Changing a minibinder for 1,3-propanediol dehydrogenase

The target is 1,3-propanediol dehydrogenase from a bioreactor metagenome, possibly a single domain of it.

Target sequence: MPVSYQQKTAESREKVHNYQCLAGIAFDNVGLGMAHGISHAIGGMFDLGHGLANAIALPYVLEYNAQDHLVKEKLDRLARSINQPDFCVAIKNLNRALNIPTSFKDAGISKQLFEDNFKLLVENSLKGSTRVNPVKASEQDMANLLNSIFHGKEF

Starting binder sequence: QNVRQLLRMLKRLLKHARRHGHDHGIREVLRRAIRFLERLLKHRDERIVQSLGMMALMVVIMVLEASDDDDDDDIERFIRELMRLRREFARRAR

This is the structural model for those sequences.
Amino acid sequence: MPVSYQQKTAESREKVHNYQCLAGIAFDNVGLGMAHGISHAIGGMFDLGHGLANAIALPYVLEYNAQDHLVKEKLDRLARSINQPDFCVAIKNLNRALNIPTSFKDAGISKQLFEDNFKLLVENSLKGSTRVNPVKASEQDMANLLNSIFHGKEF
Amino acid sequence: QNVRQLLRMLKRLLKHARRHGHDHGIREVLRRAIRFLERLLKHRDERIVQSLGMMALMVVIMVLEASDDDDDDDIERFIRELMRLRREFARRAR
């Protein structure tokens, strides 16, 4: 029996479990689920577009997740692969070079609308894909993170 | 060259995203990445071109993965193609 068929069958079962999440496998251990959760909450409220919201939130979510040692190790390997000292800083700088806003404020979300909807944003950002994030987030953790993204806090 | 291949792939993906009415934020990220790569290809230092090209590729993959709400098998296929290209970038970065 060909080894490739049995390997393919075992990998296919594992990949069937990960097939719906295959797009996340390459970076799954760094926690893209939380970026999706935040962007879904923001996009639903402010018509920002999920892709743009994800790009803005990404460096902040990865920085938050870097408190997990395994995530930090993976981010350091990613940084080395692109000859950068810090992956999260590199992504934020790339966003600037792409003319992608580096904060929700710069993306055009007013401070008033952000504050008026803040409690709901925290609640919604904790739902869905955020639940599979490698670092568990309390309401206060999410509140702090959303404020960092809105104001463009420096790393 | 990897960066030229990435540019072609992103242009195909943007064309697909326009035709199928995909999220305007995804289209905007793709447009900005394409413009960046076009400027990058004019740079003299090949190592800088490959490094920043790989960075742009990784951001695009992460944004697509995080934004994949649409049940679009073609988007998933594009992501897999981009991931294969990322491995080629990594192999040549040495």

Every structure here, and every rise, fall or lack of change in binding, is computed rather than measured.

What does M55Y+S67Q, in the binder's third helix, do to the starting design?

Prediction: computed binding goes down sharply. M55 lies against the target's hydrophobic I82, A90 and L94, and S67 hydrogen-bonds to target N54. Both replacements are larger and might crowd these sites, but the variant has no reliable placement, and neither change can be singled out.

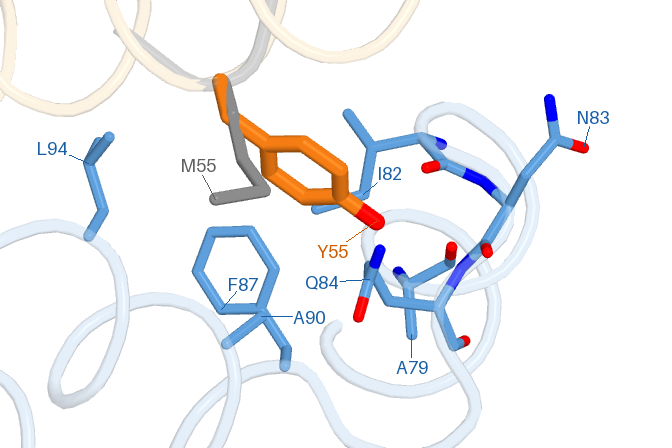
M55Y near target I82, F87, A90 and L94, with the old side chain gray, the new one orange and target residues blue. Only one of the repeated predictions is pictured each time, with dashes for its possible hydrogen bonds; the discussion ignores those that don't recur across predictions.

How does A66E, in the same helix, fare?

Prediction: it is strongly deleterious. A66 sits against target N54, and its backbone hydrogen-bonds to target H36 and N54. With glutamate the model finds no convincing pose, perhaps because so close an approach leaves little room for a long, charged side chain.

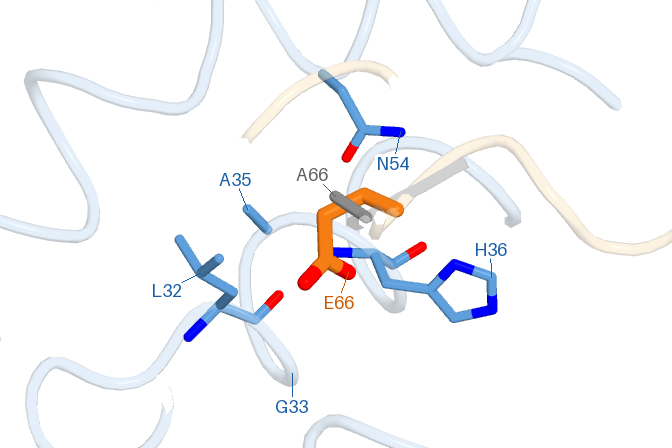
A66E near target L32, H36 and N54.

What if the changes are E65L+S67Q?

Prediction: computed binding falls far below the starting design's. The pair replaces a glutamate resting on target A23 and the serine bonded to target N54. No dependable pose emerges. S67Q is common to this variant and the first, but has not been tested alone.

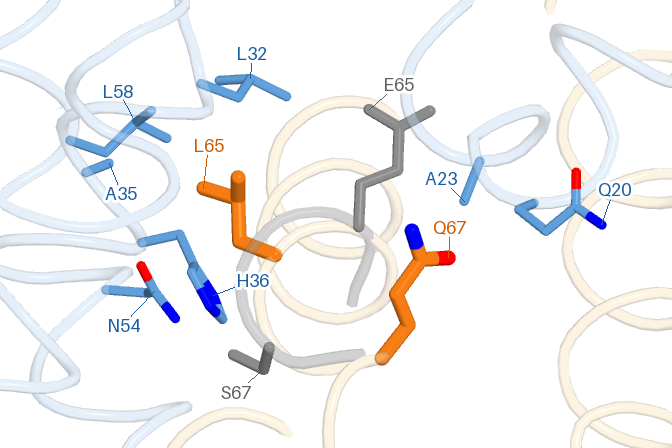
E65L+S67Q near target A23, H36 and N54.

In the binder's second helix, what comes of H24S+V29K?

Prediction: the pair is highly deleterious. H24 has no consistent contact, whereas V29 nestles against target L52 and I100. Burying a lysine's charge there would plausibly be costly, though the variant's placement is uncertain and H24S may contribute.

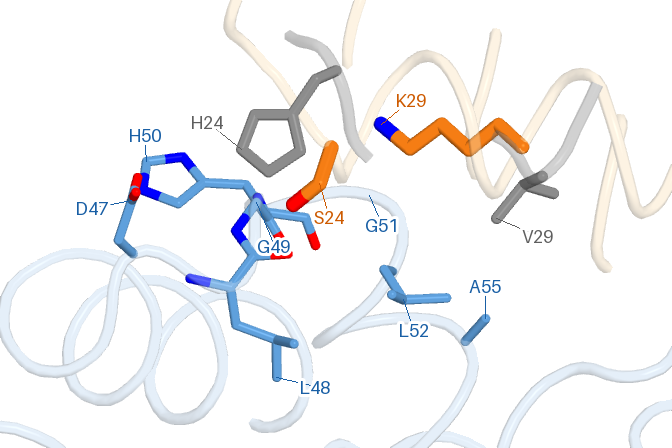
H24S+V29K near target G49, H50, G51 and L52.

What happens with M83E, in the binder's fourth helix?

Prediction: computed binding goes up, and M83E is carried into the best design so far. The methionine lay against target A26, while the glutamate only grazes target F27. Elsewhere, binder H24 gains a hydrogen bond to the backbone of target G49, and the backbone of binder A66 loses its bond to target N54. Glutamate may be comfortable at a partly exposed edge, but the contacts do not clearly explain the gain.

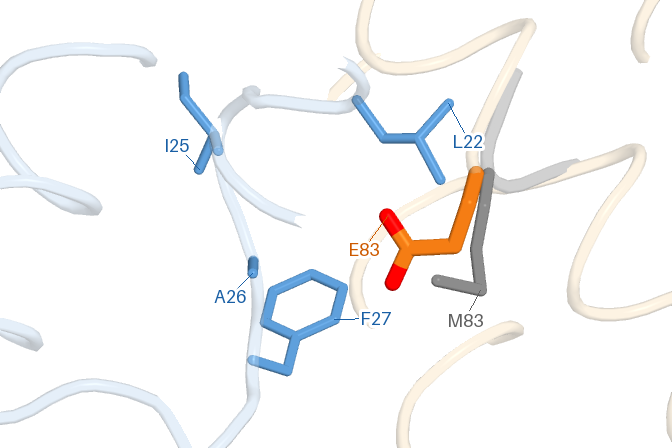
M83E near target I25, A26 and F27.

With E83 in place, how does D23H+R87Y compare?

Prediction: it is strongly deleterious. D23, in a binder loop, lies against target G49 and H50 and hydrogen-bonds to the backbone of H50 and G51. Histidine keeps no lasting contact, and the binder shifts, parting its H24 from target G49 and its V29 from target I100. Binder position 87 only brushes the target with either residue. Losing aspartate, a good acceptor for backbone NH groups, is the likelier cause, though it is not isolated.

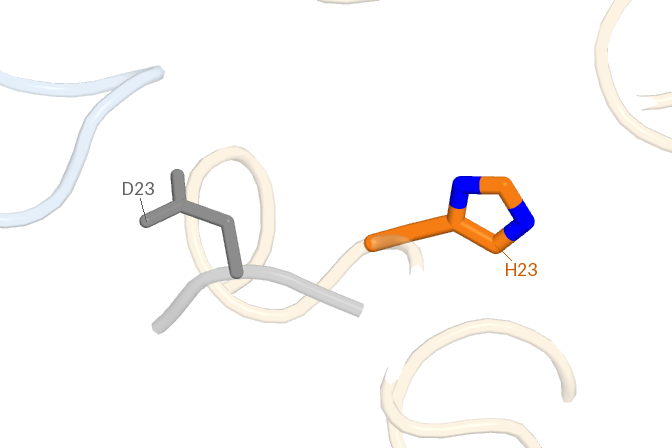
D23H on the binder, with no target residue near enough to be drawn.

What is the effect of E83P+R86K?

Prediction: computed binding drops steeply. Binder E83 skims target F27 and R86 rests on it, but the variant has no trustworthy pose. Proline may disrupt the fourth helix, and lysine lacks the flat guanidinium group that can lie on an aromatic ring. Either could matter.

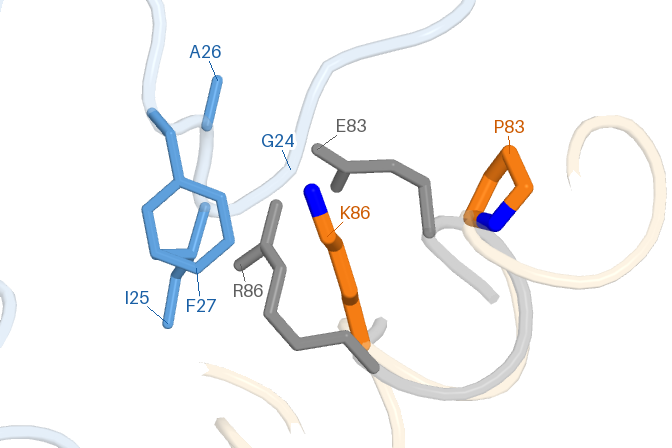
E83P+R86K near target I25, A26 and F27.

And S67D on its own?

Prediction: the change is very deleterious. Serine's hydrogen bond to target N54 disappears, aspartate finds no stable partner, and binder H24 loses hold of target G49. The site seems to favor a small, neutral hydroxyl, which would also fit the glutamine variants.

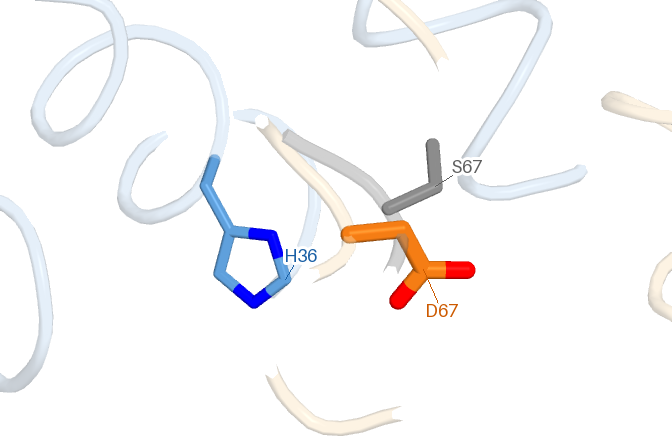
S67D near target H36.

Midway along the third helix, what does M58Y do?

Prediction: computed binding goes down. M58 fits among target F27, I82 and F87. Tyrosine keeps these neighbors, reaches target L78 and hydrogen-bonds to target S81. Binder A66 and D69 also gain hydrogen bonds, but H24 loses target G49. Extra contacts need not mean a better design; the rigid ring may fit less comfortably than flexible methionine.

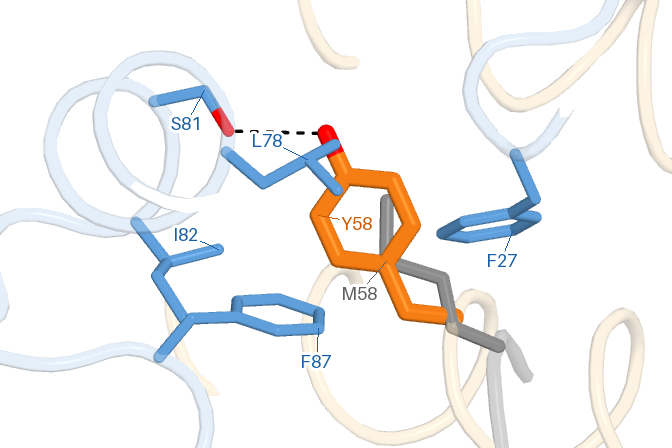
M58Y near target F27, L78, S81, I82 and F87.

How does the design respond to M62W+R86M?

Prediction: the combination is strongly deleterious, with no well-defined pose. M62 occupies a hydrophobic pocket formed by target F27, L32, L58 and F87, which tryptophan may overfill. The simultaneous replacement of R86, which lies on target F27, leaves the cause open.

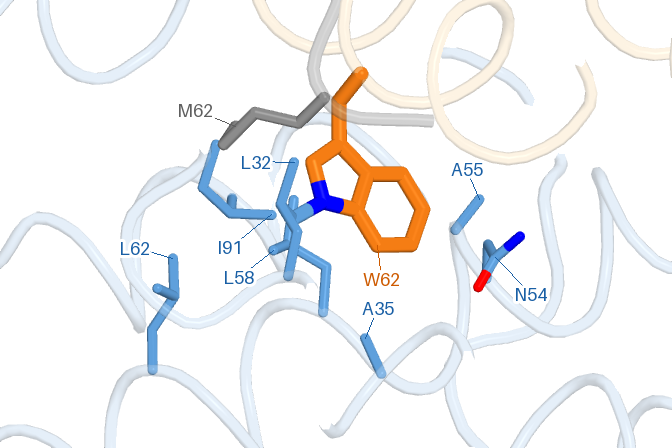
M62W near target L32, A55, L58 and L62.

What about G25S, in the second helix?

Prediction: computed binding goes down a long way. Binder G25 lightly touches target G49, G51 and L52, and with serine the binder has no reliable placement. Glycine probably lets the helix approach this target loop more closely than even a small side chain allows.

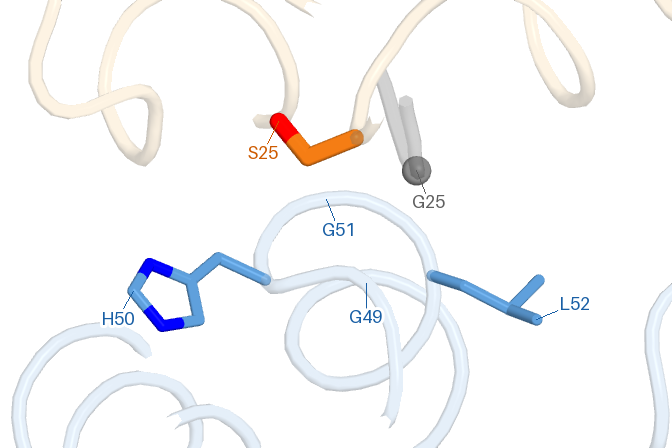
G25S near target G49, H50, G51 and L52.

Where does M54L+M55L lead?

Prediction: the pair is strongly beneficial and joins M83E in the best design so far. Binder L54 keeps methionine's contacts with target S81 and I82. Binder L55 keeps target I82, A90 and L94 and adds F87. The pose shifts: binder S51 trades a hydrogen bond to target I82 for packing against it, E65 meets target I25, and A66 swaps its backbone bond from target H36 to N54. Leucine favors helices and is less flexible than methionine, so it may present a firmer hydrophobic surface. The credit belongs to the two changes together.

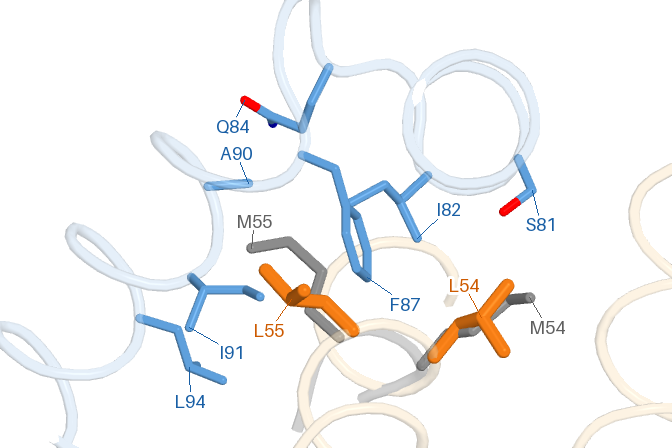
M54L+M55L near target S81, I82, F87, A90 and L94.

On this new background, what does F36Y+R86S bring?

Prediction: computed binding falls steeply. Binder F36 covers target L94, A97 and L98; tyrosine loses L94, and serine at 86 no longer holds target F27. The binder moves, and its R39 loses a hydrogen bond to the backbone of target A97. A hydroxyl may be unwelcome on the nonpolar patch, but the shortening at 86 could matter as much.

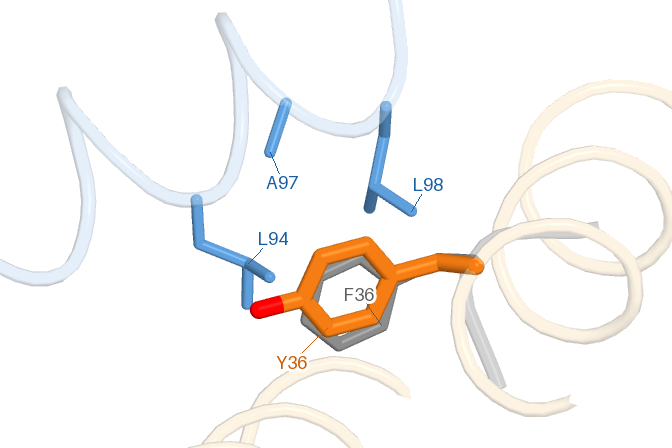
F36Y near target L94, A97 and L98.

What follows from the charge reversal E76R?

Prediction: it is neutral and is not carried forward. Binder E76 has no persistent contact, and arginine just brushes target L22, while binder I79 loses contact with target I25. This position probably lies too far toward the rim for its charge to matter much.

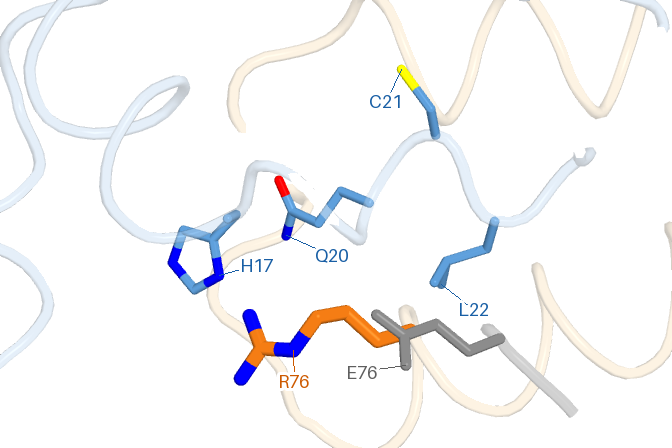
E76R near target Q20, C21 and L22.

How does E65I alone fare?

Prediction: it is strongly deleterious. E65 now lies along target I25, A26 and L32 and hydrogen-bonds to the backbone of A26. Isoleucine touches target Y19, F27 and L32 but cannot make that bond. Binder S51 gains hydrogen bonds, while R32 and R39 lose contacts with target N99 and A97, respectively. Glutamate's reach and polar tip appear to help seat the binder, consistent with the earlier leucine variant.

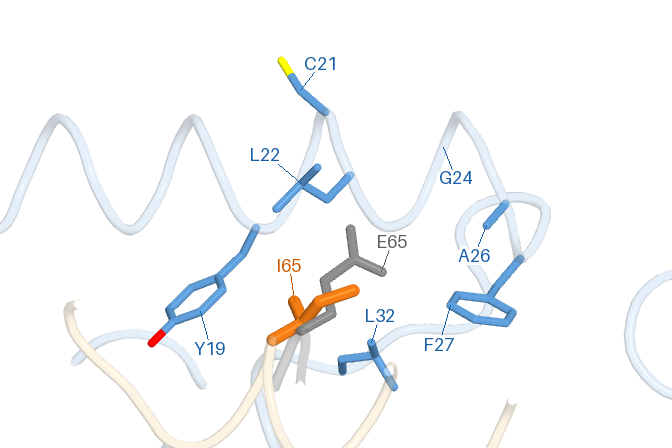
E65I near target Y19, A26, F27 and L32.

What happens when M58Y+E65I are combined?

Prediction: computed binding goes down markedly. In a shifted pose, binder position 58 leaves target F27 and F87 for I91, L94 and L98, with a hydrogen bond to N95. Binder I65 meets target L32, H36 and N54, and D23 loses its bonds to the backbone of target H50 and G51. Each change was unfavorable alone, and the new contacts do not appear to compensate.

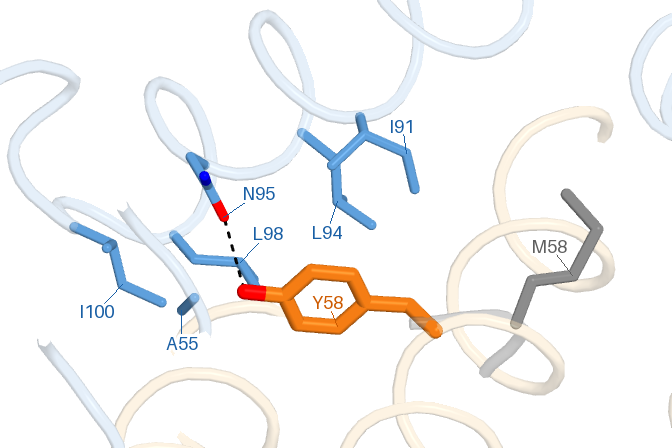
M58Y near target I91, L94, N95 and L98.

What does G25L+M62R do?

Prediction: the pair is highly deleterious and yields no credible pose. Leucine adds bulk where binder G25 approaches target G49 and G51, and arginine replaces the methionine in the pocket of target F27, L32, L58 and F87. Crowding or buried charge could each account for the result.

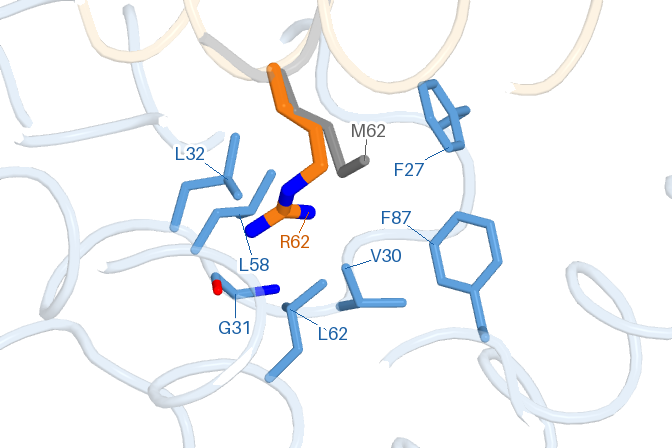
M62R near target F27, L32, L58 and F87.

How does E65I+R86F compare?

Prediction: computed binding is much lower. Binder I65 retains only target L32, losing the bond to A26, while F86 rests on target F27 as arginine did. Binder H24 and L54 also lose contacts, with target G49 and S81 respectively. Since E65I is strongly deleterious alone, this says little about phenylalanine at 86.

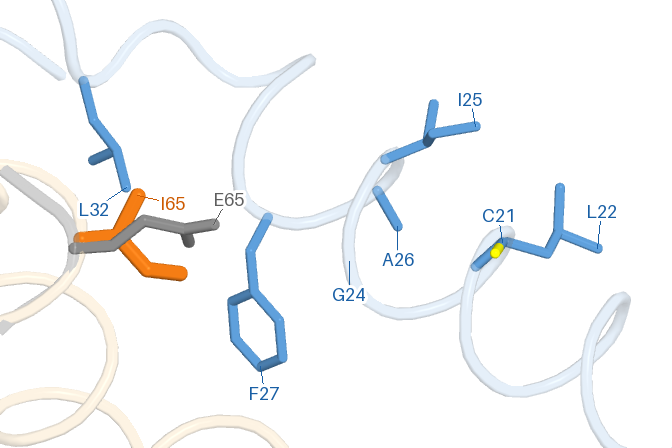
E65I near target I25, A26, F27 and L32.

The best design overall carries M54L+M55L+M83E. It has a confidently modelled interface and is predicted to bind far better than the starting design.

Final binder sequence: QNVRQLLRMLKRLLKHARRHGHDHGIREVLRRAIRFLERLLKHRDERIVQSLGLLALMVVIMVLEASDDDDDDDIERFIRELERLRREFARRAR

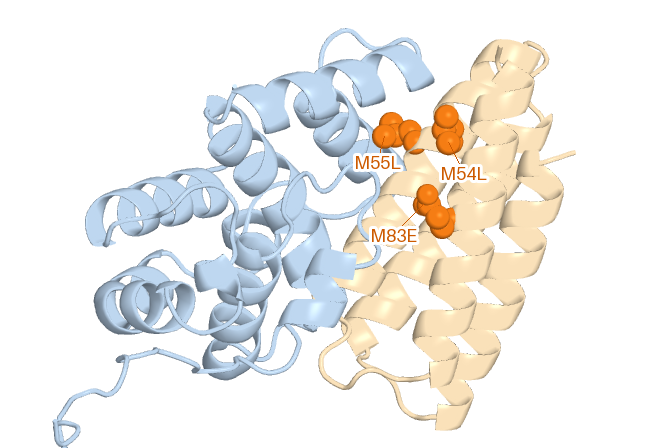
The final complex, with the target pale blue, the binder pale orange and the side chains that differ from the start as orange spheres.

The predictions favor a hydrophobic third helix, with leucines at binder positions 54 and 55 around target I82, methionines at 58 and 62 against target F27 and F87, and V59, I61 and V63 completing the surface. On the second helix, nonpolar V29 and F36 cover target L52, I100, L94 and L98.

Around this core, the modelled binder relies on well-placed polar groups: D23 for the backbone of target H50 and G51, E65 for that of A26, and S67 for target N54. Binder R32 and R39 bond to the backbone of target N99 and A97, and R86 lies on target F27. At the edge, glutamate is favored over methionine at binder position 83, while 76 accepts either charge.

In the binder, the predictions argue against enlarging G25 or A66, and against tyrosine at 58, isoleucine at 65 or aspartate at 67. Less certainly, because these changes came in pairs, they discourage replacing D23 or R86, placing charge at 29 or 62, tyrosine at 36 or 55, tryptophan at 62, and proline at 83.